Q: The target is a DUF6265 domain-containing protein from Sphingomonadaceae.

Target sequence: MRIIILGLAGLLSASPLAAADSPESPRWMTGAWEQNRPEGQWADEYWTPPRGGLMIGAARIGKGDKAVVFEHMRIIRRDDGTLVFLAQPFGRPAVEFPTVDAGSTMIEFANPAHDYPQRIRYWREGDRLKARISRMDGSQAEEWDYGPMGGATPAQARPR

Starting binder: VDPSLGVWERAAIYEALLRRAGEEDDPEEALEAVYERVAGEVLSNEKSFYAFLRALVEVALSTDSDRAQDAVLDVQDTFLADADQ

Backbone model:
């Protein structure tokens, strides 16, 4: 069976990919966040509150007592009111991901022209900050499940 | 590397090379040789740059040998320093 989406003829002119409306800056991402992973792996991420149309972020991934990689990011508000995630890779131009969806505790950024990732999603679940990156169709997904830094699940706290 | 391959597919190729080298009797020498072999491509092609960095990170996170892990991180440091030229 062929899944042919009848994306008929409604294409009147070349339209740019539409960004979401002017969402609120995601203040709910503010904080220091961490995830312990199997085999001594860990990830953490930091975000400033929004101020002057700017949020500054940084992330680290490591194992045991060794940091393996870090990167820094920004969420900026453009003069036209759009909100953009900027990934700042080492020695390369920043990669821009405009907001494509937003709610009170969720935001998604996307850049279909980028190789990988193409989608970046953040959301809150209770005290947790969750993140997912993927291709546009959701394939090759990678996820983070962050708790507040320094917080441990009391029932699961490990002995020293 | 096939020019049609994206970052993810290129990363799998580099990851296999790095894992193989990390398992050698002298992982420092073997991993340095992998980097010397690929340096031209990974420093001059944007997709290959990110693919190699992704592969280095993945191998460093998943390698159980402290010696191999340190050797991978040494290659990563050299790679990023060369890229900053």

A: All structures here, and all verdicts on whether a mutation strengthens, weakens or preserves binding, are computed rather than measured.

Q: What does L61A/L73R do to the binder?

A: Predicted affinity decreases sharply. L61, in helix 3, originally nestles against target Q41, I61, G62 and V68, while L73, in helix 4, also touches V68. The variant has no reliable placement, perhaps because alanine covers less surface and arginine brings charge to a nonpolar patch.

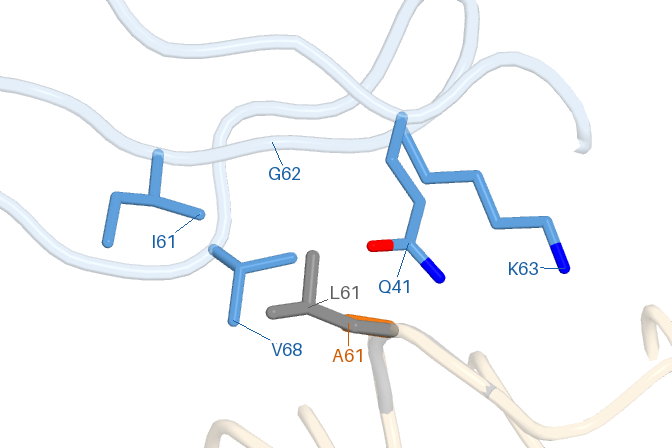
L61A, with the variant overlaid on the earlier pose, near target Q41, I61, K63 and V68; old side chains are gray, new ones orange and target residues blue. Dashes in these pictures mark polar contacts in a single prediction; only those that persist from model to model count as bonds in the text.

Q: What about L61Q/L80A?

A: It is a far poorer predicted binder, with no dependable pose. Glutamine makes position 61 polar, and alanine shortens the helix 4 leucine that rests against target F90. Either could cost hydrophobic contact.

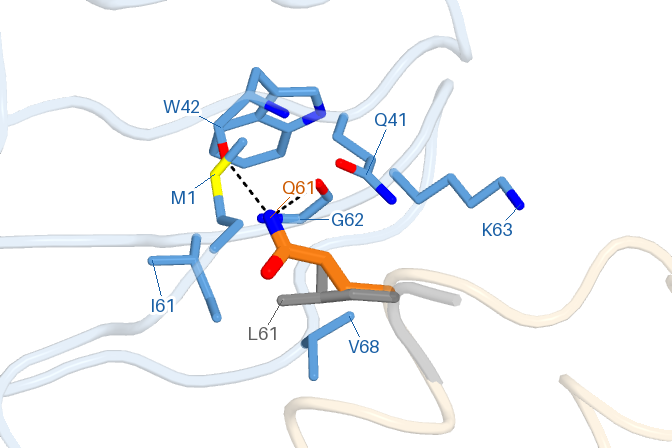
L61Q near target Q41, I61, K63 and V68.

Q: And D70W/L80W?

A: Computed binding goes down steeply, and the placement is again uncertain. Tryptophan cannot keep the salt bridge from D70, in helix 4, to target K66, and may be too bulky at 80.

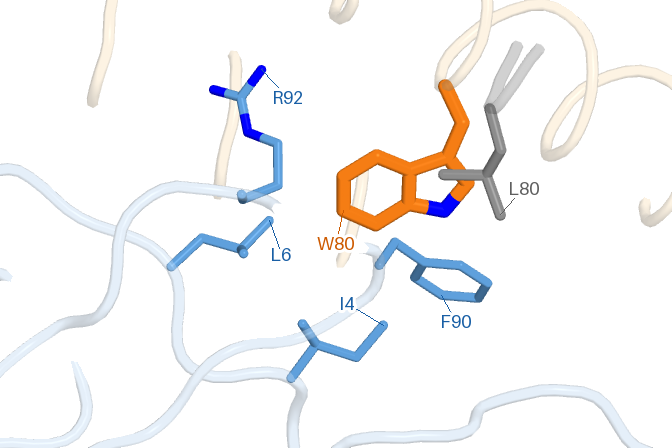
L80W near target F90 and R92.

Q: How does F49Y/L73T fare?

A: The modelled interface deteriorates greatly. Y49, in helix 3, lies against target R92 as phenylalanine does, but the smaller, polar T73 loses target V68. That loss is the likelier cause, though the pair is not separated.

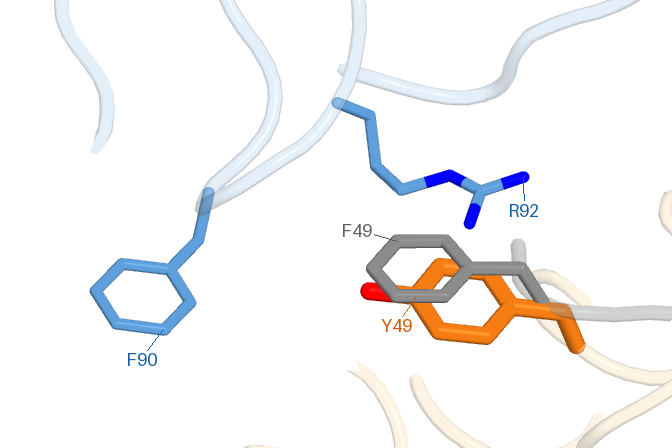
F49Y beside target F90 and R92.

Q: What happens with E9R/L73I?

A: This is expected to hurt badly, and no trustworthy pose emerges. E9, in helix 1, has no stable target contact to lose. Isoleucine's different branching may fit poorly against target V68, but the charge reversal could also matter.

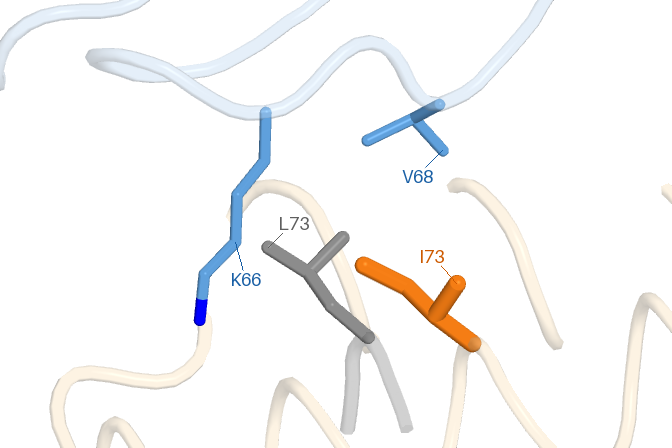
L73I near target K66 and V68.

Q: What does W8R/Q76R do?

A: Predicted affinity increases greatly, and this becomes the working design. In helix 1, R8 keeps tryptophan's contacts with target Y116 and Q140, adding a hydrogen bond to Y116 and a salt bridge to E142. In helix 4, R76 keeps glutamine's hydrogen bond to the target V68 backbone and also reaches F90. Binder D84 gains a salt bridge to target R92. Arginine's long stem and charged tip plausibly suit both sites, though their shares are unknown.

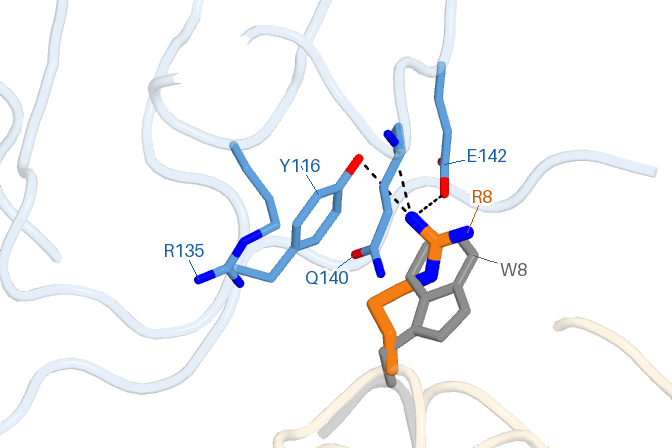
W8R among target Y116, R135, Q140 and E142.

Q: From there, what about E9D/D64Y?

A: Computed binding drops a long way. D9 loses a marginal contact with target Q140. Loop residue 64 gives up its salt bridge to target K63, and the tyrosine meets target G31 instead. The binder shifts, also breaking the bridge from its R54 to target E142.

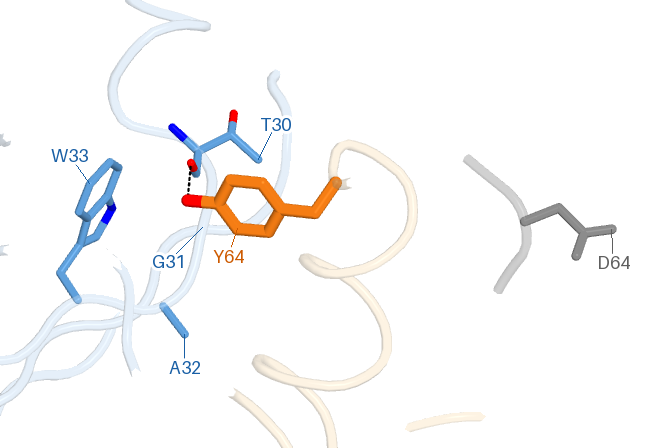
D64Y near target T30, G31, A32 and W33, with the old binder overlaid on the new pose.

Q: And K47R/L53N, both in helix 3?

A: The variant is a much poorer predicted binder. R47 turns a faint contact with target D115 into a salt bridge, and N53 still touches target F90. However, binder R76 loses F90 and D84 loses target R92. A polar amide may support this aromatic patch less well than leucine.

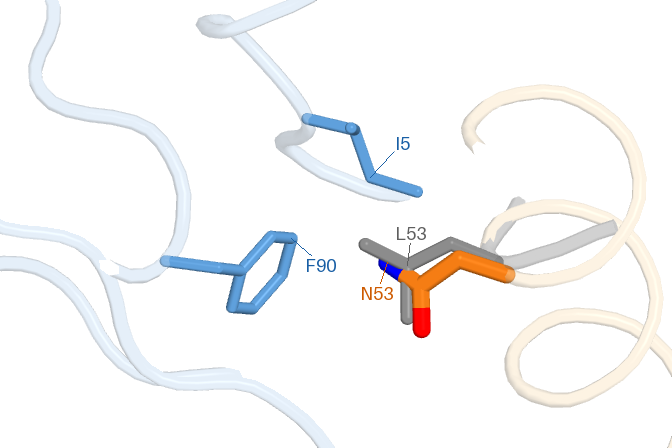
L53N near target I5 and F90.

Q: How about E46Y/L53A?

A: Predicted affinity falls heavily. Position 46, in helix 3, goes from grazing target A9 and G10 to grazing V95. A53 still meets target F90, but the same R76 and D84 contacts disappear, suggesting that leucine's nonpolar bulk helps hold that region together.

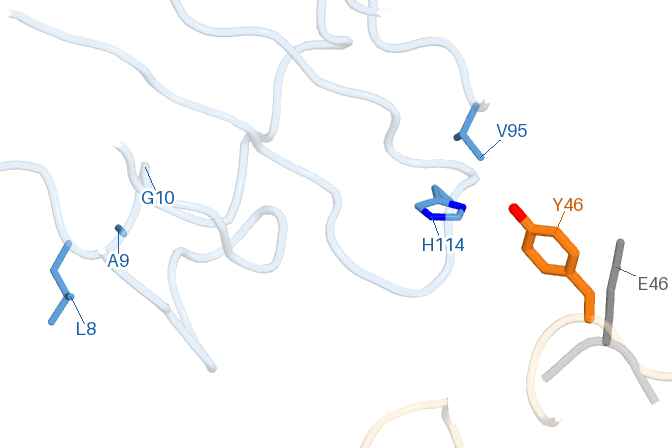
E46Y near target A9, G10, V95 and H114.

Q: What comes of R54Y/R76L?

A: The modelled interface deteriorates severely. Y54, in helix 3, touches target I4 and I5 and hydrogen-bonds to the I5 backbone, but forfeits the E142 salt bridge. L76 touches target V68, losing the backbone hydrogen bond and F90. The pose moves, so the new contacts seem poor substitutes for the arginines' polar links.

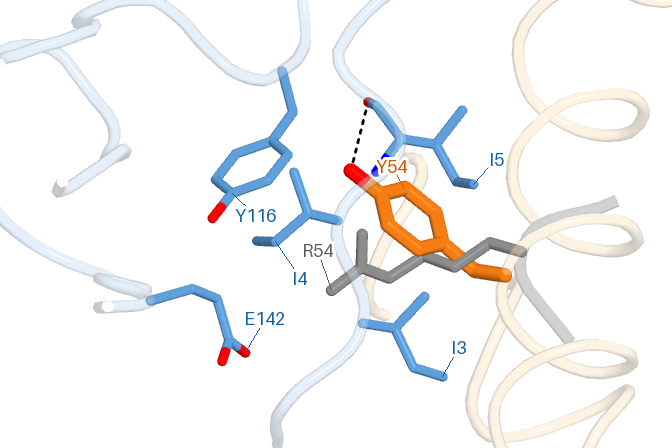
R54Y near target I4, I5, Y116 and E142.

Q: And A60Y/S62M?

A: Computed binding goes down. Both sit late in helix 3. Y60 adds target K66 to alanine's contact with V68, while M62, like serine, only skims target Q41 and K63. Binder V57 loses V68 and Q69 loses K66, so the ring may crowd its neighbours.

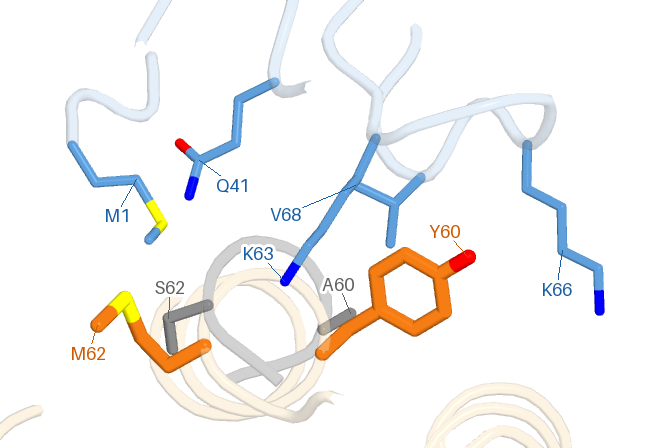
A60Y/S62M near target Q41, K63, K66 and V68.

Q: What about F49W/Y50F?

A: It is expected to hurt. W49 still lies against target R92. Next along helix 3, F50 keeps tyrosine's contacts with target G7 and L8 but loses R92. The missing hydroxyl or the larger ring at 49 could be responsible.

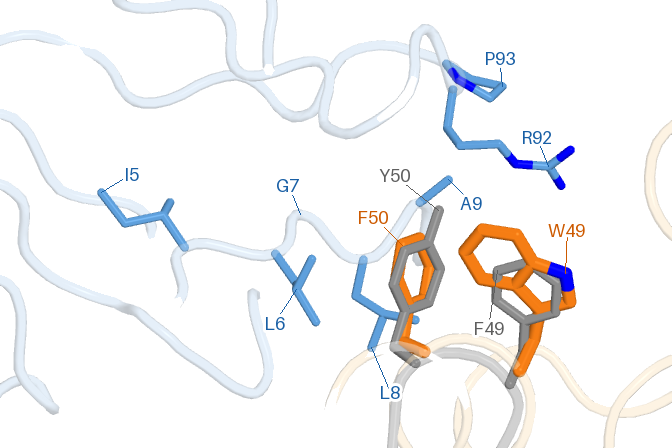
F49W/Y50F near target G7, L8 and R92.

Q: How does G6N/L61K turn out?

A: Predicted affinity decreases sharply. Loop residue 6, which only brushes target D115 as glycine, gains a hydrogen bond to target Q140. But K61 loses leucine's close fit against target I61, G62 and V68, plus the backbone hydrogen bonds to Q41 and K63. As with alanine and glutamine, the site seems to miss a sizeable hydrophobic side chain.

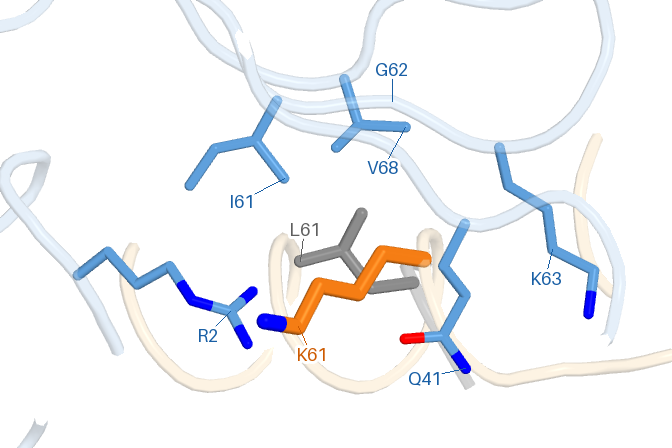
L61K near target Q41, I61, K63 and V68.

Q: And A51G/Q69L?

A: This is a better predicted binder and becomes the working design. Position 51, in helix 3, has no lasting target contact either way. L69, in helix 4, leans on target K66 as glutamine does, while binder D64 loses its bridge to target K63. Leucine may suit lysine's hydrocarbon stem, but the contacts do not explain the gain.

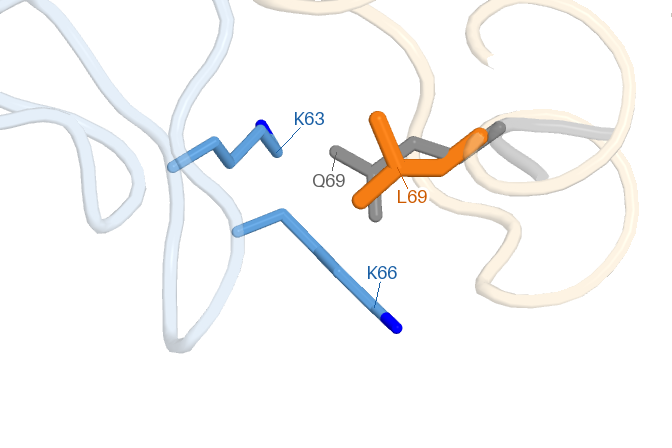
Q69L beside target K63 and K66.

Q: What does Y50R/L53N do?

A: Computed binding goes down substantially. R50 trades light contacts with target G7, L8 and R92 for a hydrogen bond to H114, and N53 lets go of target F90. Binder E46 gains a bridge to R92, but L69, R76 and D84 lose contacts with K66, F90 and R92 respectively. This again points to a need for leucine's bulk at 53.

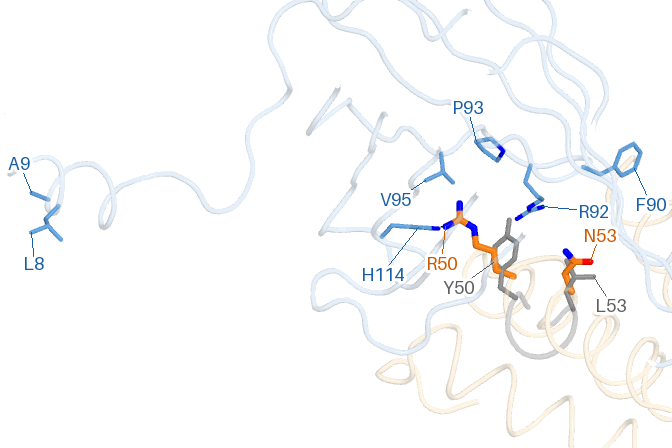
Y50R/L53N near target L8, F90, R92 and H114.

Q: Which design is best overall?

A: The one carrying W8R/A51G/Q69L/Q76R, a far better predicted binder than the start, with a confidently modelled interface.

Final binder: VDPSLGVRERAAIYEALLRRAGEEDDPEEALEAVYERVAGEVLSNEKSFYGFLRALVEVALSTDSDRALDAVLDVRDTFLADADQ

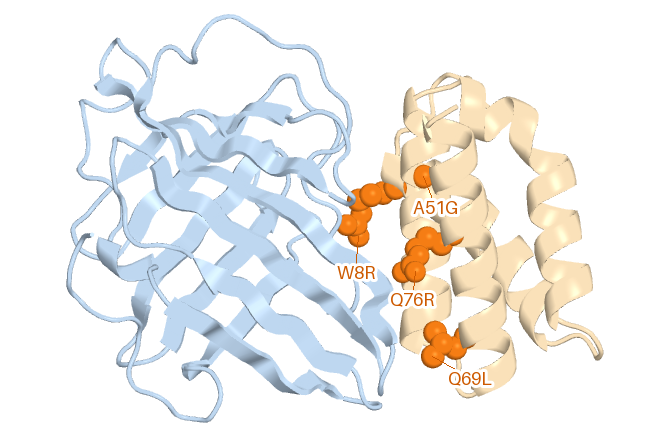
The final complex, with the target pale blue, the binder pale orange and side chains that differ from the start as orange spheres.

Q: What does this target want from a binder?

A: The predictions favor nonpolar side chains over two target patches. Binder V57, a small A60, L61 and L73 gather around target V68, while L53 and L80 cover target F90.

They also favor long, charged side chains alongside: binder R8 and R54 pair with target E142, and R76 links the target's V68 backbone with F90. Binder K47, D70 and D84 complement target D115, K66 and R92 respectively, and L69 lies along K66.

Avoid shrinking the leucines at 53, 61, 73 and 80, putting polar residues at 53, 61 or 73, or adding large rings at 60, 64 or 80. Mutations all come in pairs here, so these preferences are inferences. A new hydrogen bond or salt bridge is not expected to make up for disturbing the hydrophobic patches.